# Side-chain replacements in a nanobody against a LuxR-type helix-turn-helix protein

The target was an HTH luxR-type domain-containing protein from Eubacteriales: MRLGKYLSSLTKPELEELRELLNLSDDEMPVFEELSHGRSKVCVADNCKISVSTVNNRIKSIRTKINKL

The starting binder was a nanobody, numbered here sequentially along its chain: QVQLQESGGGLVQAGGSLRLSCAASGHTVIIIAMGWFRQAPGKEREFVGAISWRSGSTSYADSVKDRFTISRDNAKNTVYLEMNNLKPEDTAVYYCAALNLLEGYVDDPEEYKYWGQGTQVTVSS

Structure prediction before any mutation:
């Protein structure tokens, strides 16, 4: 399942619970928030002022944290 | 992070029906899918079926297709396995399991991190 599809399916309380479990870094948090709103990778990159390649690396890091729960 | 408890096992005559329950507790937000597995004495644990936690999409092993139905009660964080037209070869310990891997295969028991303790189902002739 794509990370954005998973995150955007959660309610606000569920997102808050997941956020607390993950202990996201300052670099990961903006990407997490953008994906939770259903934004595309290109849109996330533009809004966060980073490359799409960097977005992919942040997604990989966030997925690793989720899978380790 | 997630605890699972099966219930509803027992002894039933061939051709009968039985409904198993699996109650999930803890951080259920992390559940991607719930699987049912079974293990008969002297055999490997085998896939029975699974339900996607969010979408409700189901899949089943060929041996139980059209006889078993998996459903979820969203209000109770509970998954059910409804078993109909039971056969002696369905005799096994039935386990529920939770998959938290975003890219995990629902039919592979090695992909599941959280397991219940199992409930015995015995189908007599």

The site combined the target's early helical residues, including Y6, E14 and E17, with its far end, from R63 to L69. Binder CDR1 lay against the early residues, and R54 in CDR2 formed a salt bridge with target E14. CDR3 reached target M1, Y6 and R63 and hydrogen-bonded to the backbone of the target's last residues.

All structures and outcomes described here were computed, not measured. Each design was compared with the working design, meaning the best one up to that point.

## R54P

With R54P engineered into the binder, the target was predicted to find it a much looser partner. Proline touched target M1 and S9 but could not replace arginine's salt bridge to E14, suggesting that the charge pair mattered.

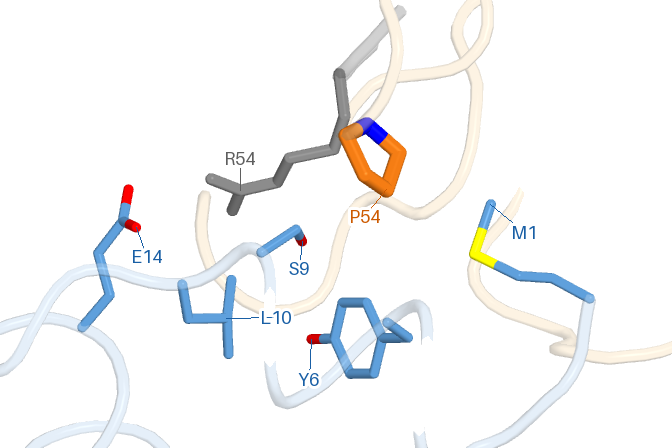
R54P near target M1, S9 and E14, with the old side chain gray, the new one orange and target residues blue. Throughout, dashed lines are the polar contacts of just the one model drawn; a bond that most other predictions lack is treated as absent in the text.

## N100D/L101Y/Y114H

All told, the N100D/L101Y/Y114H variant was modelled to bind far more weakly. Binder Y101 reached widely across target M1, R2, L3, Y6, R63 and I66. However, binder positions 100 and 114 lost their hydrogen bonds to the target's terminal backbone, and binder L102 let go of target I66 and N67. No single replacement could be blamed.

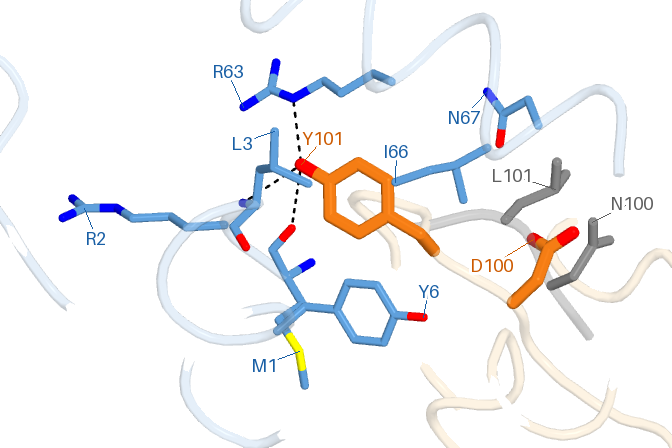
N100D/L101Y with target M1, L3, Y6, R63 and N67.

## R54G

Engineered into the working design, R54G greatly loosened predicted binding. Glycine has no side chain to pair with target E14. The complex could not be modelled reliably, so the lost salt bridge was only a plausible cause, though it agreed with the proline result.

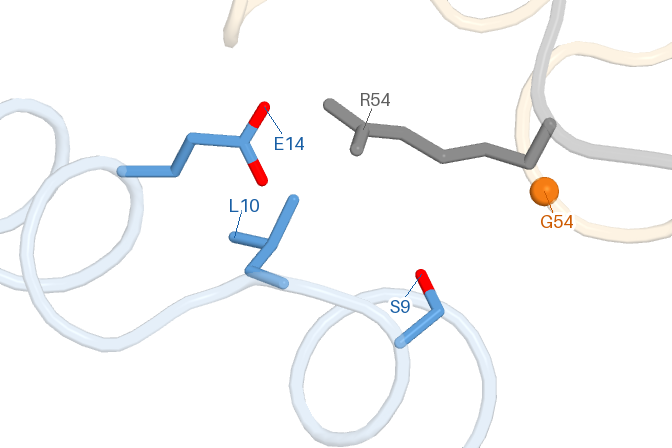
R54G with target S9, L10 and E14.

## G26N

Given G26N, the binder was expected to be a much looser partner. Glycine had only grazed target E17, and asparagine made no lasting contact, so contacts explained little. Glycine permits unusual backbone angles, which CDR1 may have needed here.

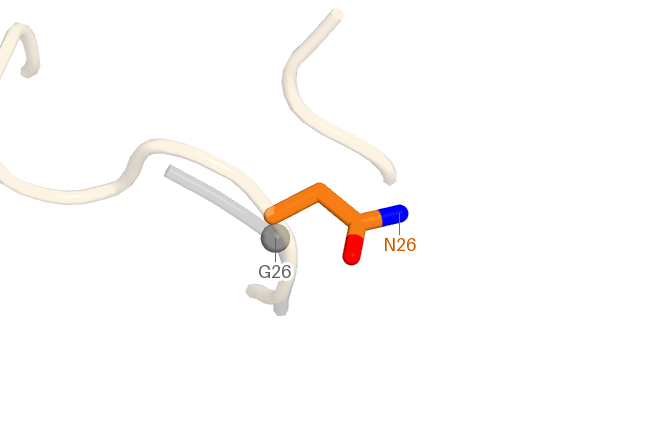
G26N, with no target residue near enough to be drawn.

## L102P

Overall, the L102P variant bound far more weakly in the prediction. Leucine had nestled among target Y6, R63 and I66 while its backbone hydrogen-bonded to M1 and N67. Proline kept only the bond to M1. Its compact ring lacks both leucine's reach and a backbone NH, which probably made it a poor fit.

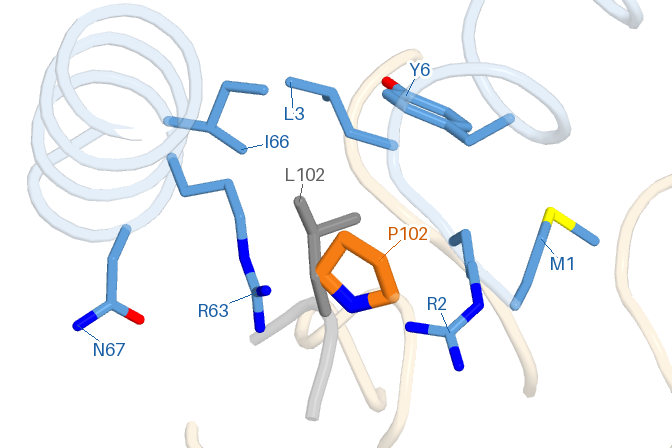
L102P with target M1, Y6, R63, I66 and N67.

## G26A/N100E/K113V

Introduced together, G26A/N100E/K113V sharply loosened computed binding. Binder N100 and K113 had hydrogen-bonded to the backbone of target N67 through L69, and neither a charged glutamate nor a valine side chain can donate such bonds. No trustworthy arrangement of the complex emerged, and the three effects could not be separated.

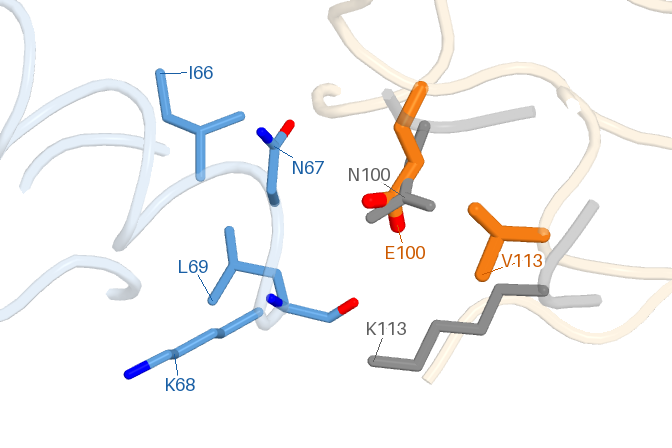
N100E/K113V with target I66, N67, K68 and L69.

## N100L

With N100L alone, the target was predicted to find the binder a far looser partner. Asparagine's hydrogen bonds to the backbone of target N67 and L69 gave way to a glancing touch on N67. Since leucine is similar in size, the missing polar amide was the likely cause.

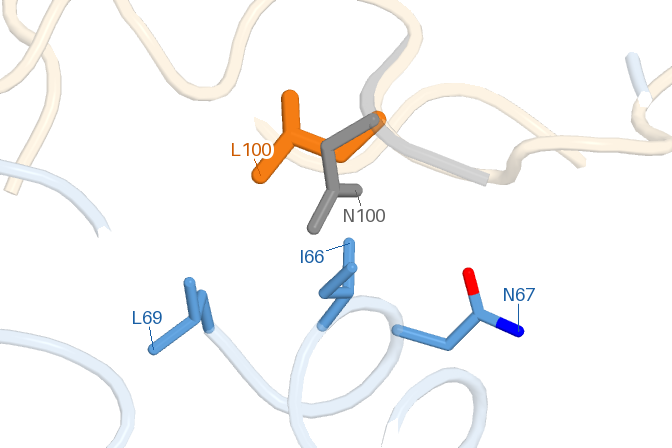
N100L with target I66, N67 and L69.

## Y114F

All told, the Y114F variant was computed to bind much more weakly. Phenylalanine retained the aromatic ring but only brushed target L69, whose backbone had hydrogen-bonded to the tyrosine. Removing a single hydroxyl is an unusually clean comparison, and it pointed to that bond as important.

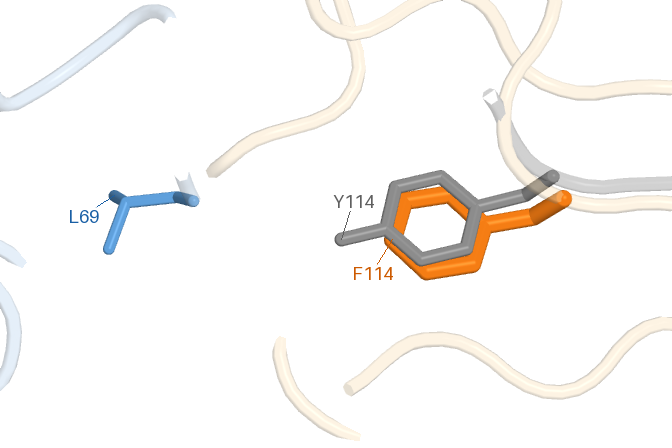
Y114F beside target L69.

## K113D

Placed in the working design, K113D greatly weakened predicted binding. Lysine had rested against target L69 and hydrogen-bonded to the backbone of K68 and L69, whereas aspartate held no stable contact. A short acidic side chain was probably ill suited to the backbone oxygens at the end of the target chain.

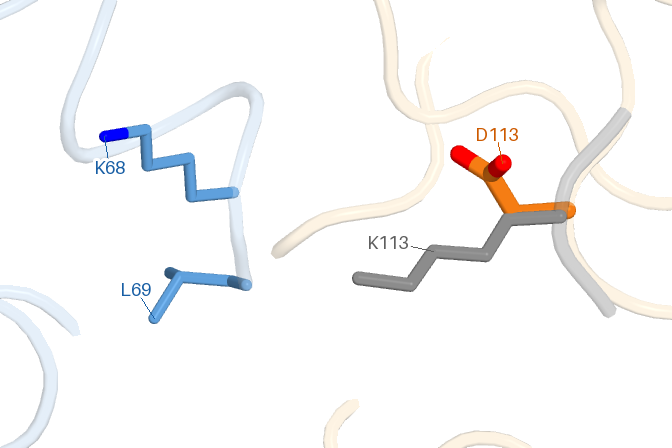
K113D with target K68 and L69.

## L101N

With L101N engineered in, the target was predicted to find the binder a tighter partner. Leucine had simply leaned on target N67; asparagine kept that contact and added a hydrogen bond to it. A polar amide seemed to suit this polar neighbour better than a hydrocarbon did. L101N was carried forward into the working design.

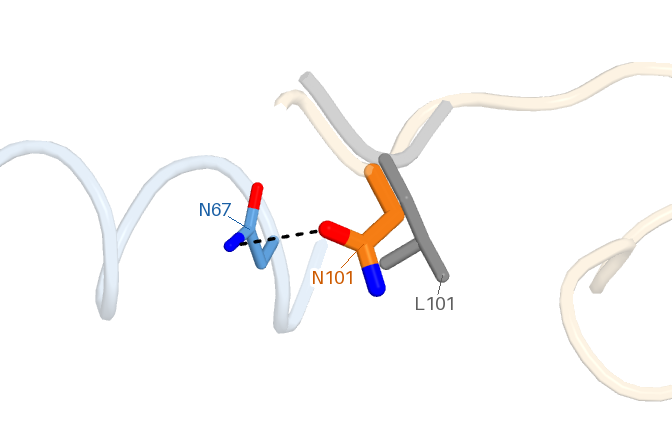
L101N beside target N67.

## N101Q

On balance, the N101Q variant was modelled to bind about as well as the working design. Glutamine still lay against target N67 but lost the hydrogen bond, while binder L102 gained contact with target L3. Either that gain compensated, or polarity mattered more than the particular bond. The working design kept N101.

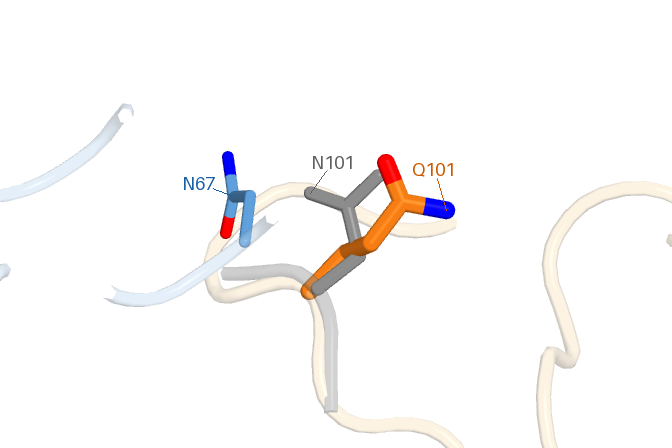
N101Q beside target N67.

## L102I

Engineered into the working design, L102I markedly loosened predicted binding. Isoleucine preserved the backbone hydrogen bonds and the packing against target M1 and I66, but no longer reached Y6 or R63. Moving the branch closer to the backbone apparently spoiled the fit, a large cost for a residue of the same size and similar hydrophobicity.

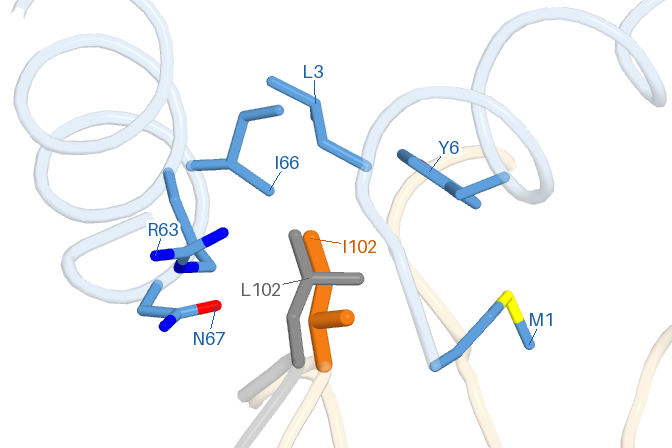
L102I with target M1, Y6, R63 and I66.

## Y114N

Carrying Y114N, the binder was expected to be a much looser partner. The hydrogen bond to the backbone of target L69 disappeared, and nothing replaced it. Asparagine can donate hydrogen bonds, but it was presumably too short to span the distance that tyrosine covered.

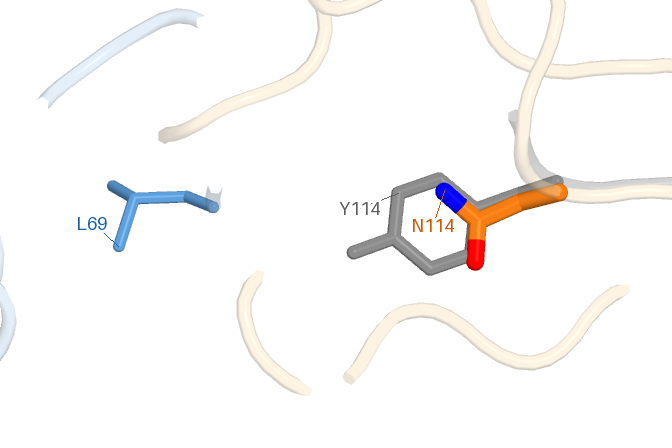
Y114N beside target L69.

## N101W

All told, the N101W variant bound far more weakly in the model. Tryptophan left target N67 and lay against M1, R2, L3 and R63 instead. Elsewhere, binder H27 and N100 lost hydrogen bonds to target E17 and L69, respectively, and binder L102 came away from target Y6. The bulky ring seemed to gain its contacts by unsettling existing ones.

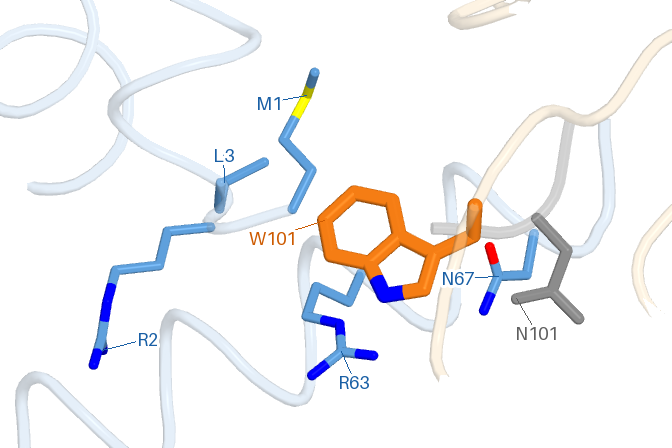
N101W with target M1, R2, L3, R63 and N67.

## E103D

Built into the working design, E103D tightened predicted binding. Both glutamate and aspartate formed a salt bridge with target R63 and a hydrogen bond to N67, so the contacts did not explain the gain. The shorter side chain may have given up less freedom in making the same interactions. E103D joined L101N in the working design.

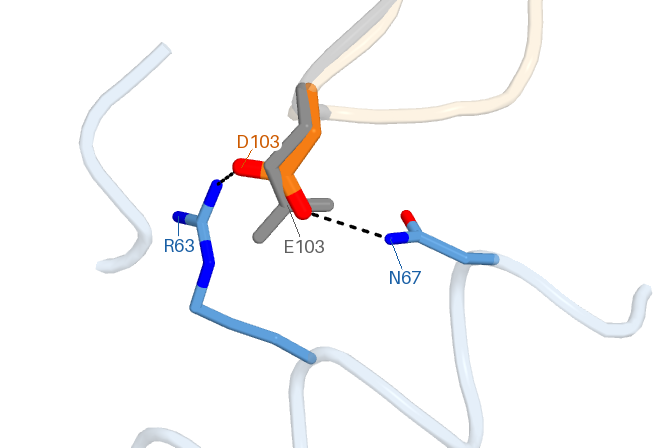
E103D with target R63 and N67.

## D103W

With D103W in place, the target was predicted to find the binder a far looser partner. Tryptophan rested against target R63 but lost both the salt bridge and the hydrogen bond to N67. An aromatic surface was apparently no substitute for a carboxylate here.

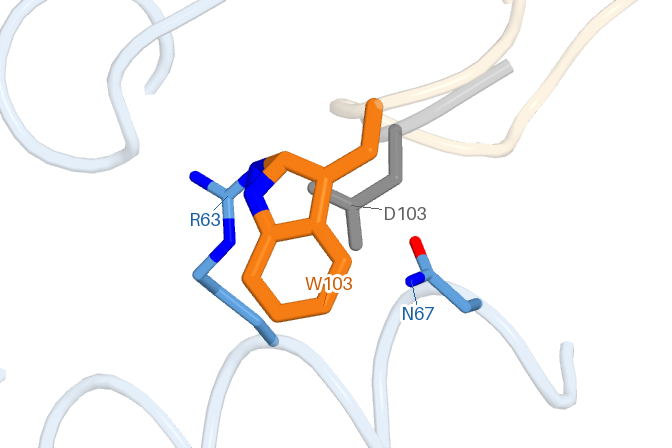
D103W with target R63 and N67.

## Y114D

Overall, the Y114D variant was computed to bind more weakly. Aspartate lost tyrosine's hydrogen bond to target L69. Neighbouring binder K113 also shifted, trading its bond to the backbone of target K68 for one to N67 and losing its packing against L69.

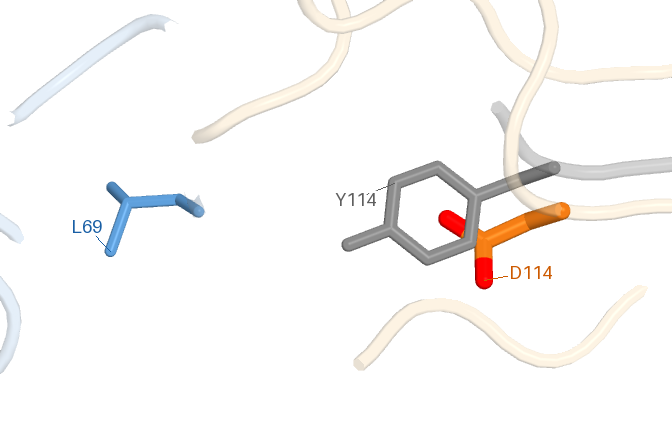
Y114D beside target L69.

## Y114T

Introduced into the working design, Y114T loosened modelled binding. Threonine made no persistent target contact, and binder K113 rearranged as it had with Y114D. A hydroxyl alone seemed insufficient without tyrosine's ring to carry it out to target L69.

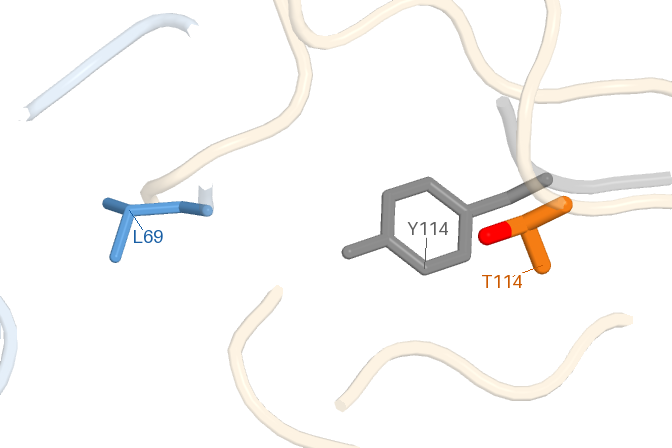
Y114T beside target L69.

## I32L/S52G/E111D

With I32L/S52G/E111D engineered in, the binder was predicted to be a tighter partner. Binder L32 lay against target Y6 as isoleucine had, and binder positions 52 and 111 had no stable target contact before or after. Binder R54 gained packing against target L10, perhaps through a small loop adjustment. That contact had also appeared with N101W and D103W, so it was not a sufficient explanation. No single replacement could be credited, and all three were carried forward.

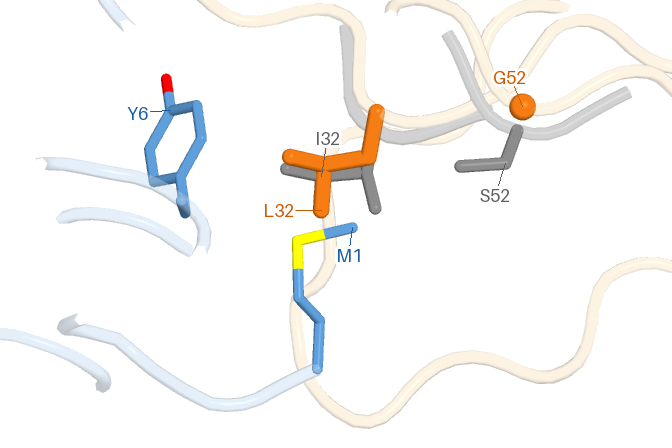
I32L/S52G with target M1 and Y6.

## The resulting design

The best design overall carried I32L/S52G/L101N/E103D/E111D: QVQLQESGGGLVQAGGSLRLSCAASGHTVIILAMGWFRQAPGKEREFVGAIGWRSGSTSYADSVKDRFTISRDNAKNTVYLEMNNLKPEDTAVYYCAALNNLDGYVDDPEDYKYWGQGTQVTVSS

It was predicted to bind much more strongly than the starting nanobody, and its interface was modelled with confidence.

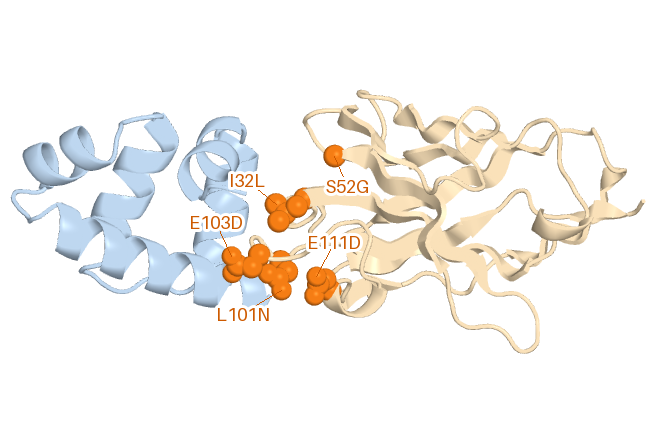
The whole final complex, with the target pale blue, the binder pale orange and the side chains of I32L/S52G/L101N/E103D/E111D as orange spheres.

## What this target wanted from a binder

The predictions favored hydrogen-bond donors able to reach the target's terminal backbone: asparagine at binder position 100, lysine at 113 and tyrosine at 114. They also favored leucine at 102, fitted among target M1, Y6, R63 and I66, and a modest amide, asparagine or glutamine, at 101 beside target N67.

Opposite charges were preferred at two places, with binder R54 facing target E14 and an acid at binder position 103, preferably aspartate, facing target R63. In CDR1, glycine was favored at 26, while binder H27, V29 and I30 made contacts but were never varied. Binder L32, G52 and D111 were supported only as a set.

The predictions argued against removing those donors or charges, shortening the side chain at 114, putting proline or isoleucine at 102, and placing tryptophan at 101 or 103. New packing did not make up for losing well-placed polar interactions.